The target is a SnoaL-like domain-containing protein from Actinomycetes: MNTPADPSELERVWELHTSSEFATLDVDTTMATMTDSPVVLHVPTAMGARGRTAVRDFYRRWFVGRNPQDFTITPLTRTMGHDRIVDEMLVSFTHDIHVPWILPSVAPTGRPVRIAVIAIVSFDGALISSEHIYWDQASVLAQTGLLEPEARRRLPVVTDQRATLTDGPLNHLTDKGN

The starting minibinder is: MRIDLDVNGRVERFDIDPDSPAELRRFYNAFSFAYGRRQRRELRAAGLDLRRFDGNLDDYRRLIAIVRELLARR

Structure prediction before any mutation:
Amino acid sequence: MNTPADPSELERVWELHTSSEFATLDVDTTMATMTDSPVVLHVPTAMGARGRTAVRDFYRRWFVGRNPQDFTITPLTRTMGHDRIVDEMLVSFTHDIHVPWILPSVAPTGRPVRIAVIAIVSFDGALISSEHIYWDQASVLAQTGLLEPEARRRLPVVTDQRATLTDGPLNHLTDKGN
Amino acid sequence: MRIDLDVNGRVERFDIDPDSPAELRRFYNAFSFAYGRRQRRELRAAGLDLRRFDGNLDDYRRLIAIVRELLARR
């Protein structure tokens, strides 16, 4: 029976996890924050892994140190639960290399991408047991030019998500097709 | 440029070449997850709203200058 860690310890572990993924680029430290049977799921693309060996291989092969050089993460809000963290963030990059966890099997488009991302992180004690990562894949496809022009004009897809989250227009897509 | 951040309970030391986009972005990612989130109010009072950050070289340099000033006051 595991005693729940206090909220500040959960934040510290999650922040070590993310800094080792994106700043120090250290797979061993990333894995040290996780349980014996972790799950990492990028839900819109079904990229990820279940189990410690597979998760380590996923990080080494497709994730840690393998994102565009201008990849950045801007924190927005954080909600603390009893045994989980929900992070809202803006993720931006130029799609100038293959980014399989976001755009599997898609050659670099050269296009900029900026999307809101939600991470739902669950803990067992002080160790991460799962990450479920969500974003709007339709917006990614629109921003990278992968939706046909006619489909993009007809579909209600926001491509400037930072504007939506700040002071940009709301309800403007209701005018399309009228 | 030298910046010391408290990352995960230990001090991380960055010696950043202000002309290196890669070093600036790596610092930004470490900064935003740990320091920037906890110091959001102070950053906004100093004129930095991360939601409006464009990520060009001058923006990174401005961020670093503000962070250094805030740390020097502690």

The target's site includes a helical stretch (W14, E15, S19, F22, A23), strands (T72 to R78, D87, M89, R114) and residues near the chain's end (R162, D167). Every structure and outcome here comes from computation, not experiment. Each trial edits the template, the best design so far.

Q: Binder loop residue F53 has no assignable contacts, since the starting design cannot be placed reliably. What does F53E do to predicted affinity?

A: Lowers it. Placement stays uncertain, so no contacts explain why.

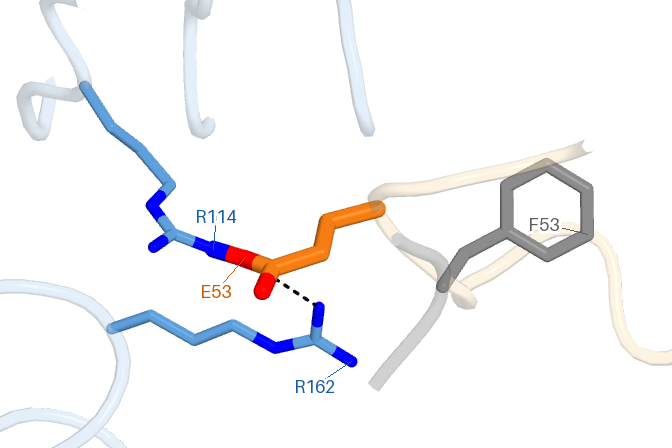
F53E beside target R114 and R162, with the old side chain gray, the new one orange and target residues blue. In every panel, a dashed line is a polar contact in that particular model; the description keeps to bonds found in a majority of the models.

Q: Binder loop residue N8 also lacks reliable contacts. Is modelled binding impaired by N8G?

A: Not at all; it's enhanced, and the edit is kept. G8 grazes target R12 and L16. Glycine may ease the loop's turn or make room.

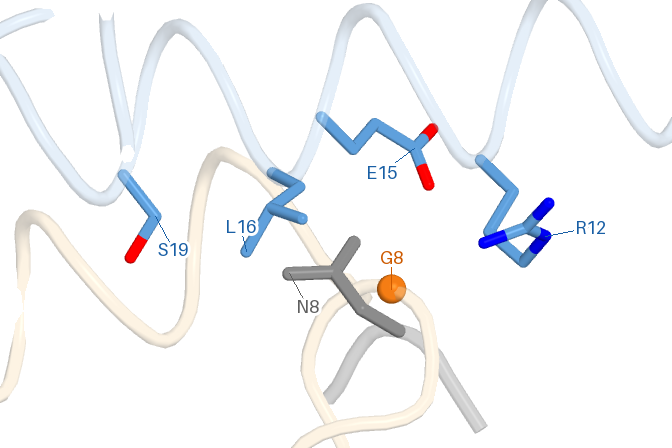
N8G near target R12, E15, L16 and S19.

Q: A30, in the binder's first helix, brushes target A23. Would A30W tighten or loosen the predicted grip?

A: Loosen it greatly. The binder loses its reliable placement, perhaps because tryptophan cannot fit.

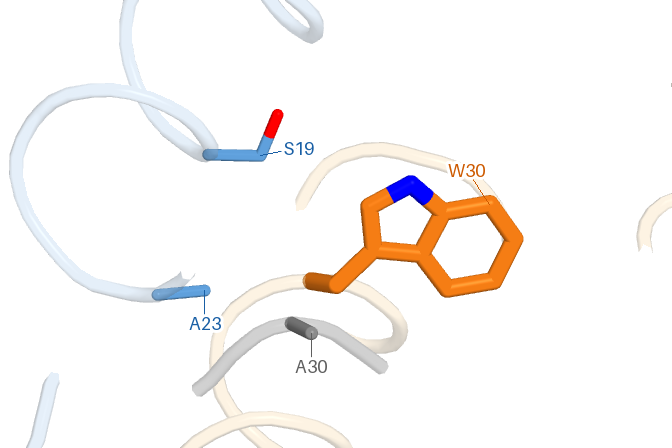
A30W beside target S19 and A23.

Q: Binder loop residue R37 lies against target P75 and like-charged R78, hydrogen-bonds to T77's backbone and pairs with D87. With R37A, would computed binding remain the same?

A: Yes, roughly, so the template stands. Alanine only skims target E15 and R78. Arginine's bonds may have been offset by repulsion.

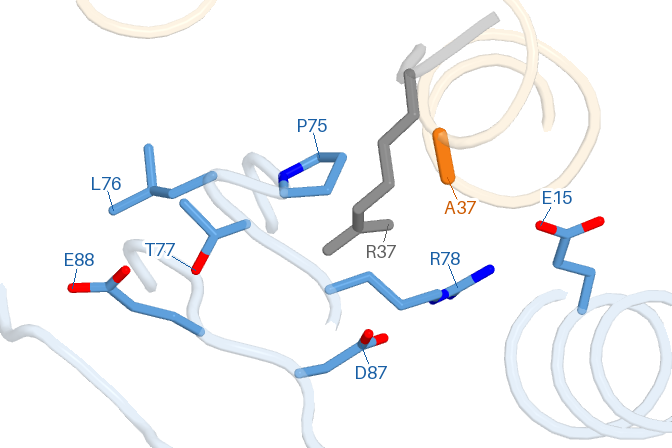
R37A among target P75, T77, R78 and D87.

Q: R37F replaces that same arginine. Does this variant retain less predicted affinity than the template?

A: No, it holds more and becomes the template. F37 meets target I73, P75, T77, R78, D87 and M89, while binder Y28 gains a hydrogen bond to I73's backbone. An uncharged ring probably fills this patch without repelling R78.

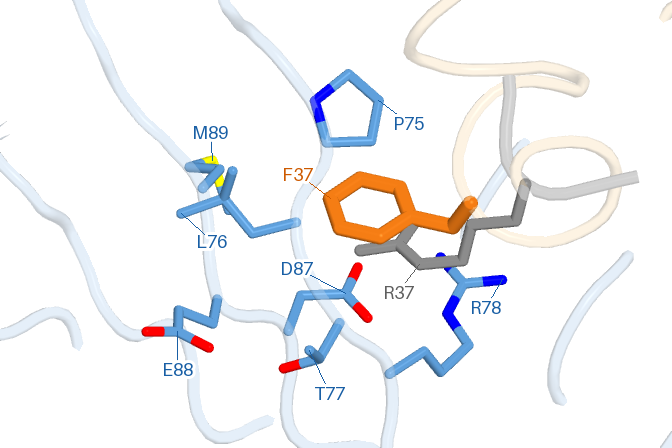
R37F among target P75, R78, D87 and M89.

Q: Should F37H, swapping that broadly packed ring for a smaller one, go into affinity maturation?

A: No; it is predicted to undermine binding. Histidine hydrogen-bonds to the target backbone at T77 and E88 but loses I73 and M89, suggesting that nonpolar contact matters more.

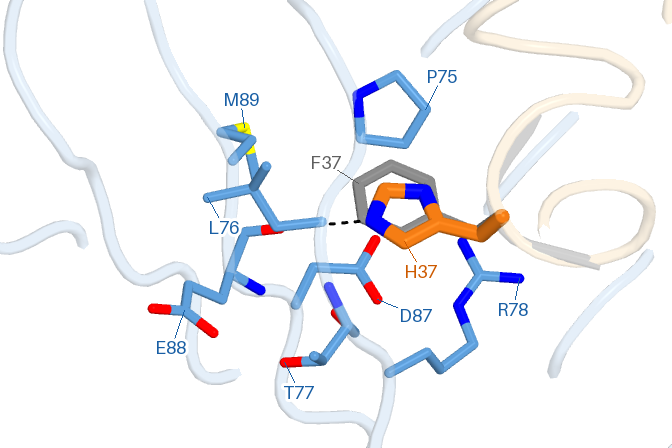
F37H near target T77, E88 and M89.

Q: F37D removes the ring from the target's P75 patch entirely. What does it do to modelled affinity?

A: Lowers it sharply. Aspartate keeps only a faint contact with target R78. It is probably too short and polar, and target D87 may repel it.

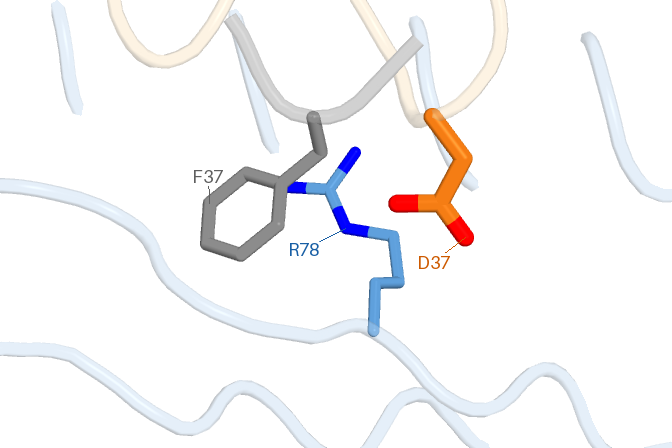
F37D near target R78, with the old binder laid onto the new pose.

Q: Binder loop residue R38 touches target E11 and forms a salt bridge with E15, near R78. Is predicted binding impaired by R38Y?

A: Yes, severely. Tyrosine contacts target P7 instead. Losing the charge pair is a likely cause.

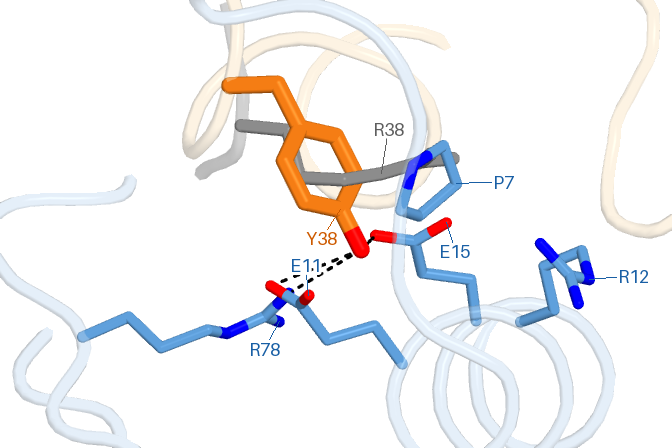
R38Y among target P7, E11, E15 and R78.

Q: A34, in the binder's first helix, lightly contacts target E15 and S19. Would A34R tighten or loosen the modelled grip?

A: Loosen it. Arginine gains a salt bridge with target E15, but other helix residues lose contacts with target T72 and I73. Its bulk may shift the helix.

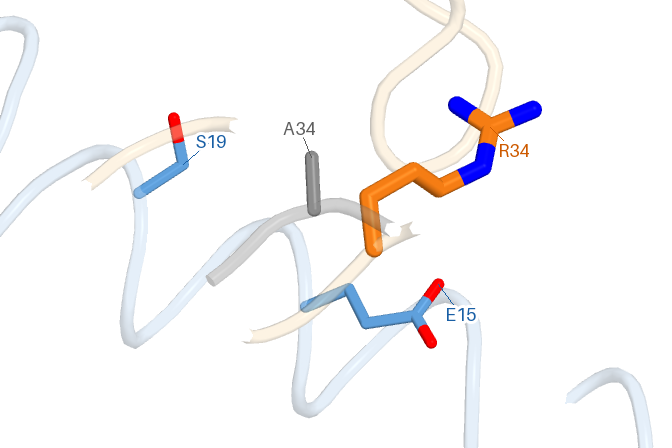
A34R beside target E15 and S19.

Q: G36, in the same helix, just reaches target P75. If G36Q were the only change, would computed binding remain the same?

A: No, it would decrease. Glutamine rests on P75, but binder Y28 and S32 lose contacts with target I73, which may outweigh the gain.

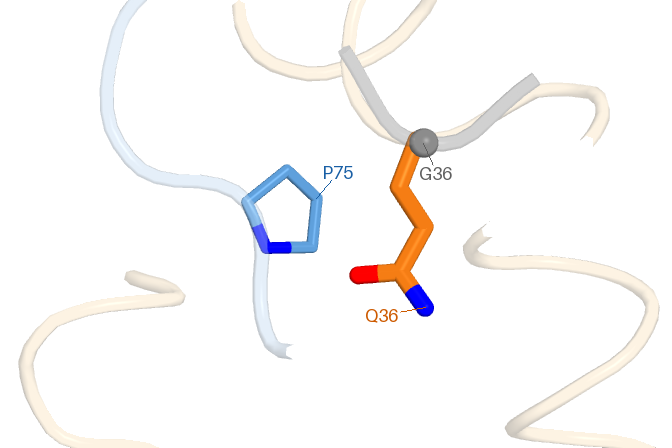
G36Q beside target P75.

Q: Binder F37 spans the target patch from I73 to M89. Does the F37Y variant retain less predicted affinity?

A: No, about the same, and F37 stays. Tyrosine loses target I73 and M89 but adds L76 and a hydrogen bond to E88's backbone, apparently an even trade.

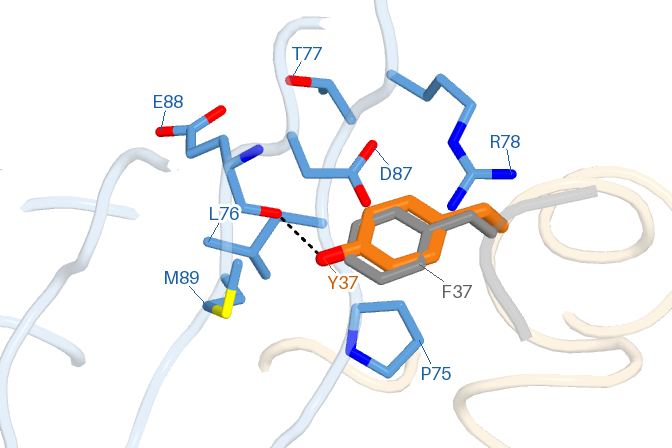
F37Y among target P75, L76, E88 and M89.

Q: Binder A34 skims target E15 and S19, while F37 covers the P75 patch. Should A34H plus F37D go forward?

A: No; modelled binding falls steeply. H34 grazes E15, and D37 has no stable partner. F37D alone also causes a large drop, so it could account for this one.

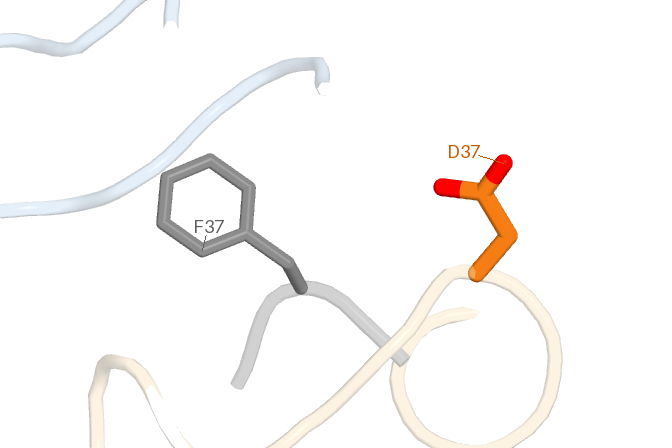
F37D with the old binder laid onto the new pose and no target residue close enough to draw.

Q: Binder loop residue G8 brushes target R12. What does G8R do to predicted affinity?

A: Lowers it. Arginine lies against R12 and forms a salt bridge with target E15. These gains don't explain the decline; the loop may need glycine's flexibility.

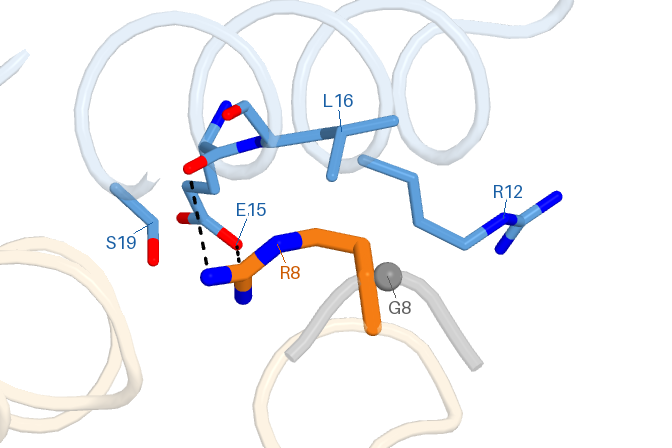
G8R near target R12, E15, L16 and S19.

Q: Binder F37 occupies the P75 patch, and R40, in the second helix, touches target T77 and hydrogen-bonds to L76's backbone. Is computed binding impaired by F37I plus R40P?

A: Yes, impaired. Isoleucine keeps only target P75, T77 and R78, and proline makes no lasting contact. Either loss could be responsible.

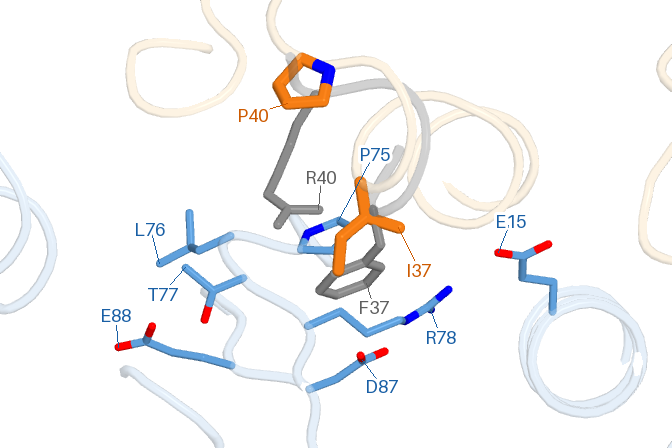
F37I and R40P near target P75, L76, T77 and R78.

Q: R25, in the binder's first helix, leans on target D70 and T72. Would R25A tighten or loosen the predicted grip?

A: Tighten it greatly, giving a new template. Alanine keeps D70, while binder V7, F14 and A22 gain contacts with target S19, A23 and Q69, respectively. Despite some lost contacts with target I73, the shorter side chain may let the binder seat better.

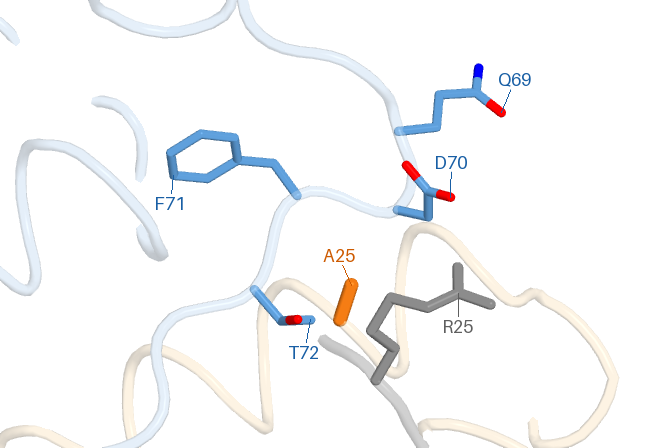
R25A beside target Q69, D70, F71 and T72.

Q: In that helix, binder S32 hydrogen-bonds to target I73's backbone and touches P75, which binder G36 grazes. With S32A plus G36Q, would modelled binding remain the same?

A: No, it would increase, and both edits are kept. A32 lightly contacts I73 and P75, while Q36 rests on P75 and hydrogen-bonds to its backbone. That bond may help, but G36Q alone hurt an earlier template and S32A is untested alone, so neither earns separate credit.

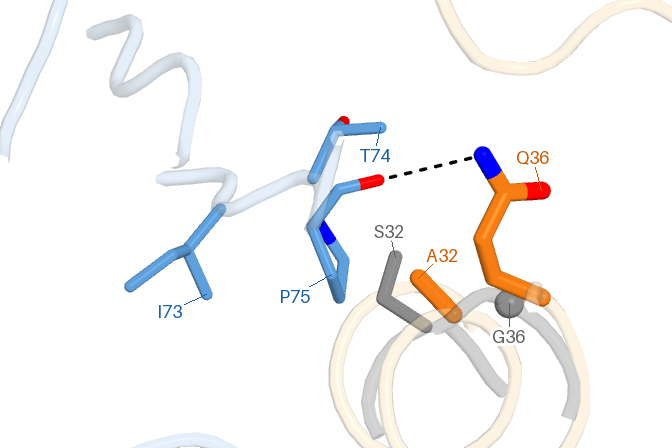
S32A and G36Q beside target I73, T74 and P75.

Q: Binder F37 now lies along target P75 to R78. Does the F37Y variant retain less predicted affinity than this template?

A: Yes, far less. Tyrosine again bonds to target E88's backbone but now loses L76. Binder F33 also loses target P75, and binder E12 its bond to target S19. The altered interface may accommodate the hydroxyl less easily, so an edit's earlier neutrality need not carry over.

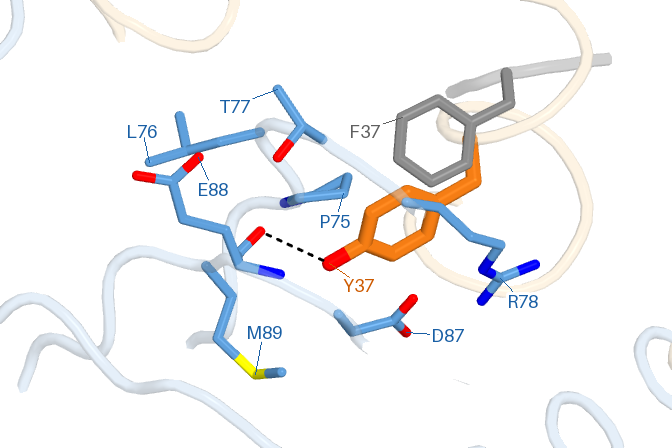
F37Y among target P75, L76, D87 and E88.

Q: E12, on the binder's second strand, hydrogen-bonds to target S19 and touches T24. Should E12L go into affinity maturation?

A: Optional; predicted binding seems unaffected, and the template stays. Leucine keeps T24 without the hydrogen bond, suggesting that bond adds little.

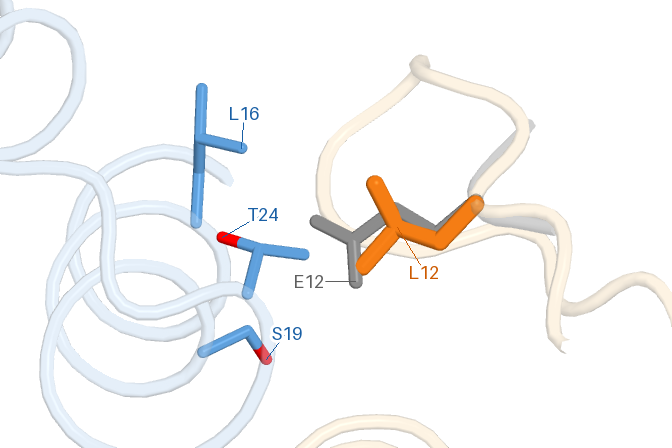
E12L near target L16, S19 and T24.

The best design carries N8G, R25A, S32A, G36Q and R37F. Its interface is confidently modelled, and its predicted binding is far better than the start's: MRIDLDVGGRVERFDIDPDSPAELARFYNAFAFAYQFRQRRELRAAGLDLRRFDGNLDDYRRLIAIVRELLARR

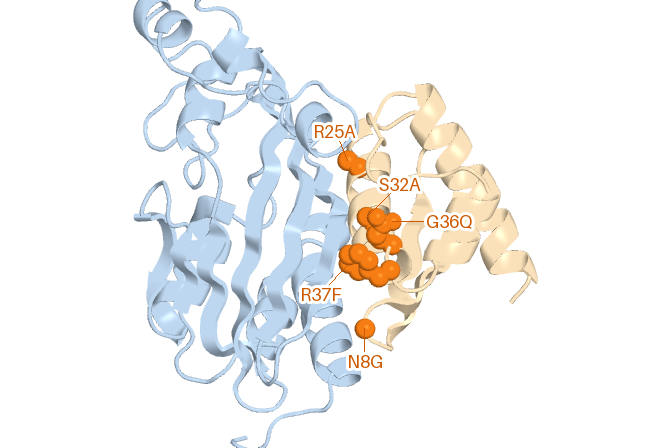
The final complex, with the target pale blue, the binder pale orange and side chains that differ from the start as orange spheres.

For this target, the predictions favor a binder helix laid along the strand around target I73 and P75. Two binder phenylalanines supply nonpolar contact: F33 against target W14, T18, I73, P75 and M89, and F37 against P75 to R78. Binder amides N29 and Q36 hydrogen-bond to the target's backbone. Complementary charges surround them, pairing binder R38 with target E15, binder R52 with target D167, and binder D54 with target R114 and R162. The roles of binder N29, F33, R52 and D54 rest on modelled contacts alone.

The predictions also favor small binder residues: glycine at 8 and alanine at 25, 30 and 34, plus alanine at 32 alongside Q36. They disfavor bulk at 8, 25, 30 and 34, even where it adds a salt bridge, as well as tyrosine in place of R38 and charged or more polar replacements for F37.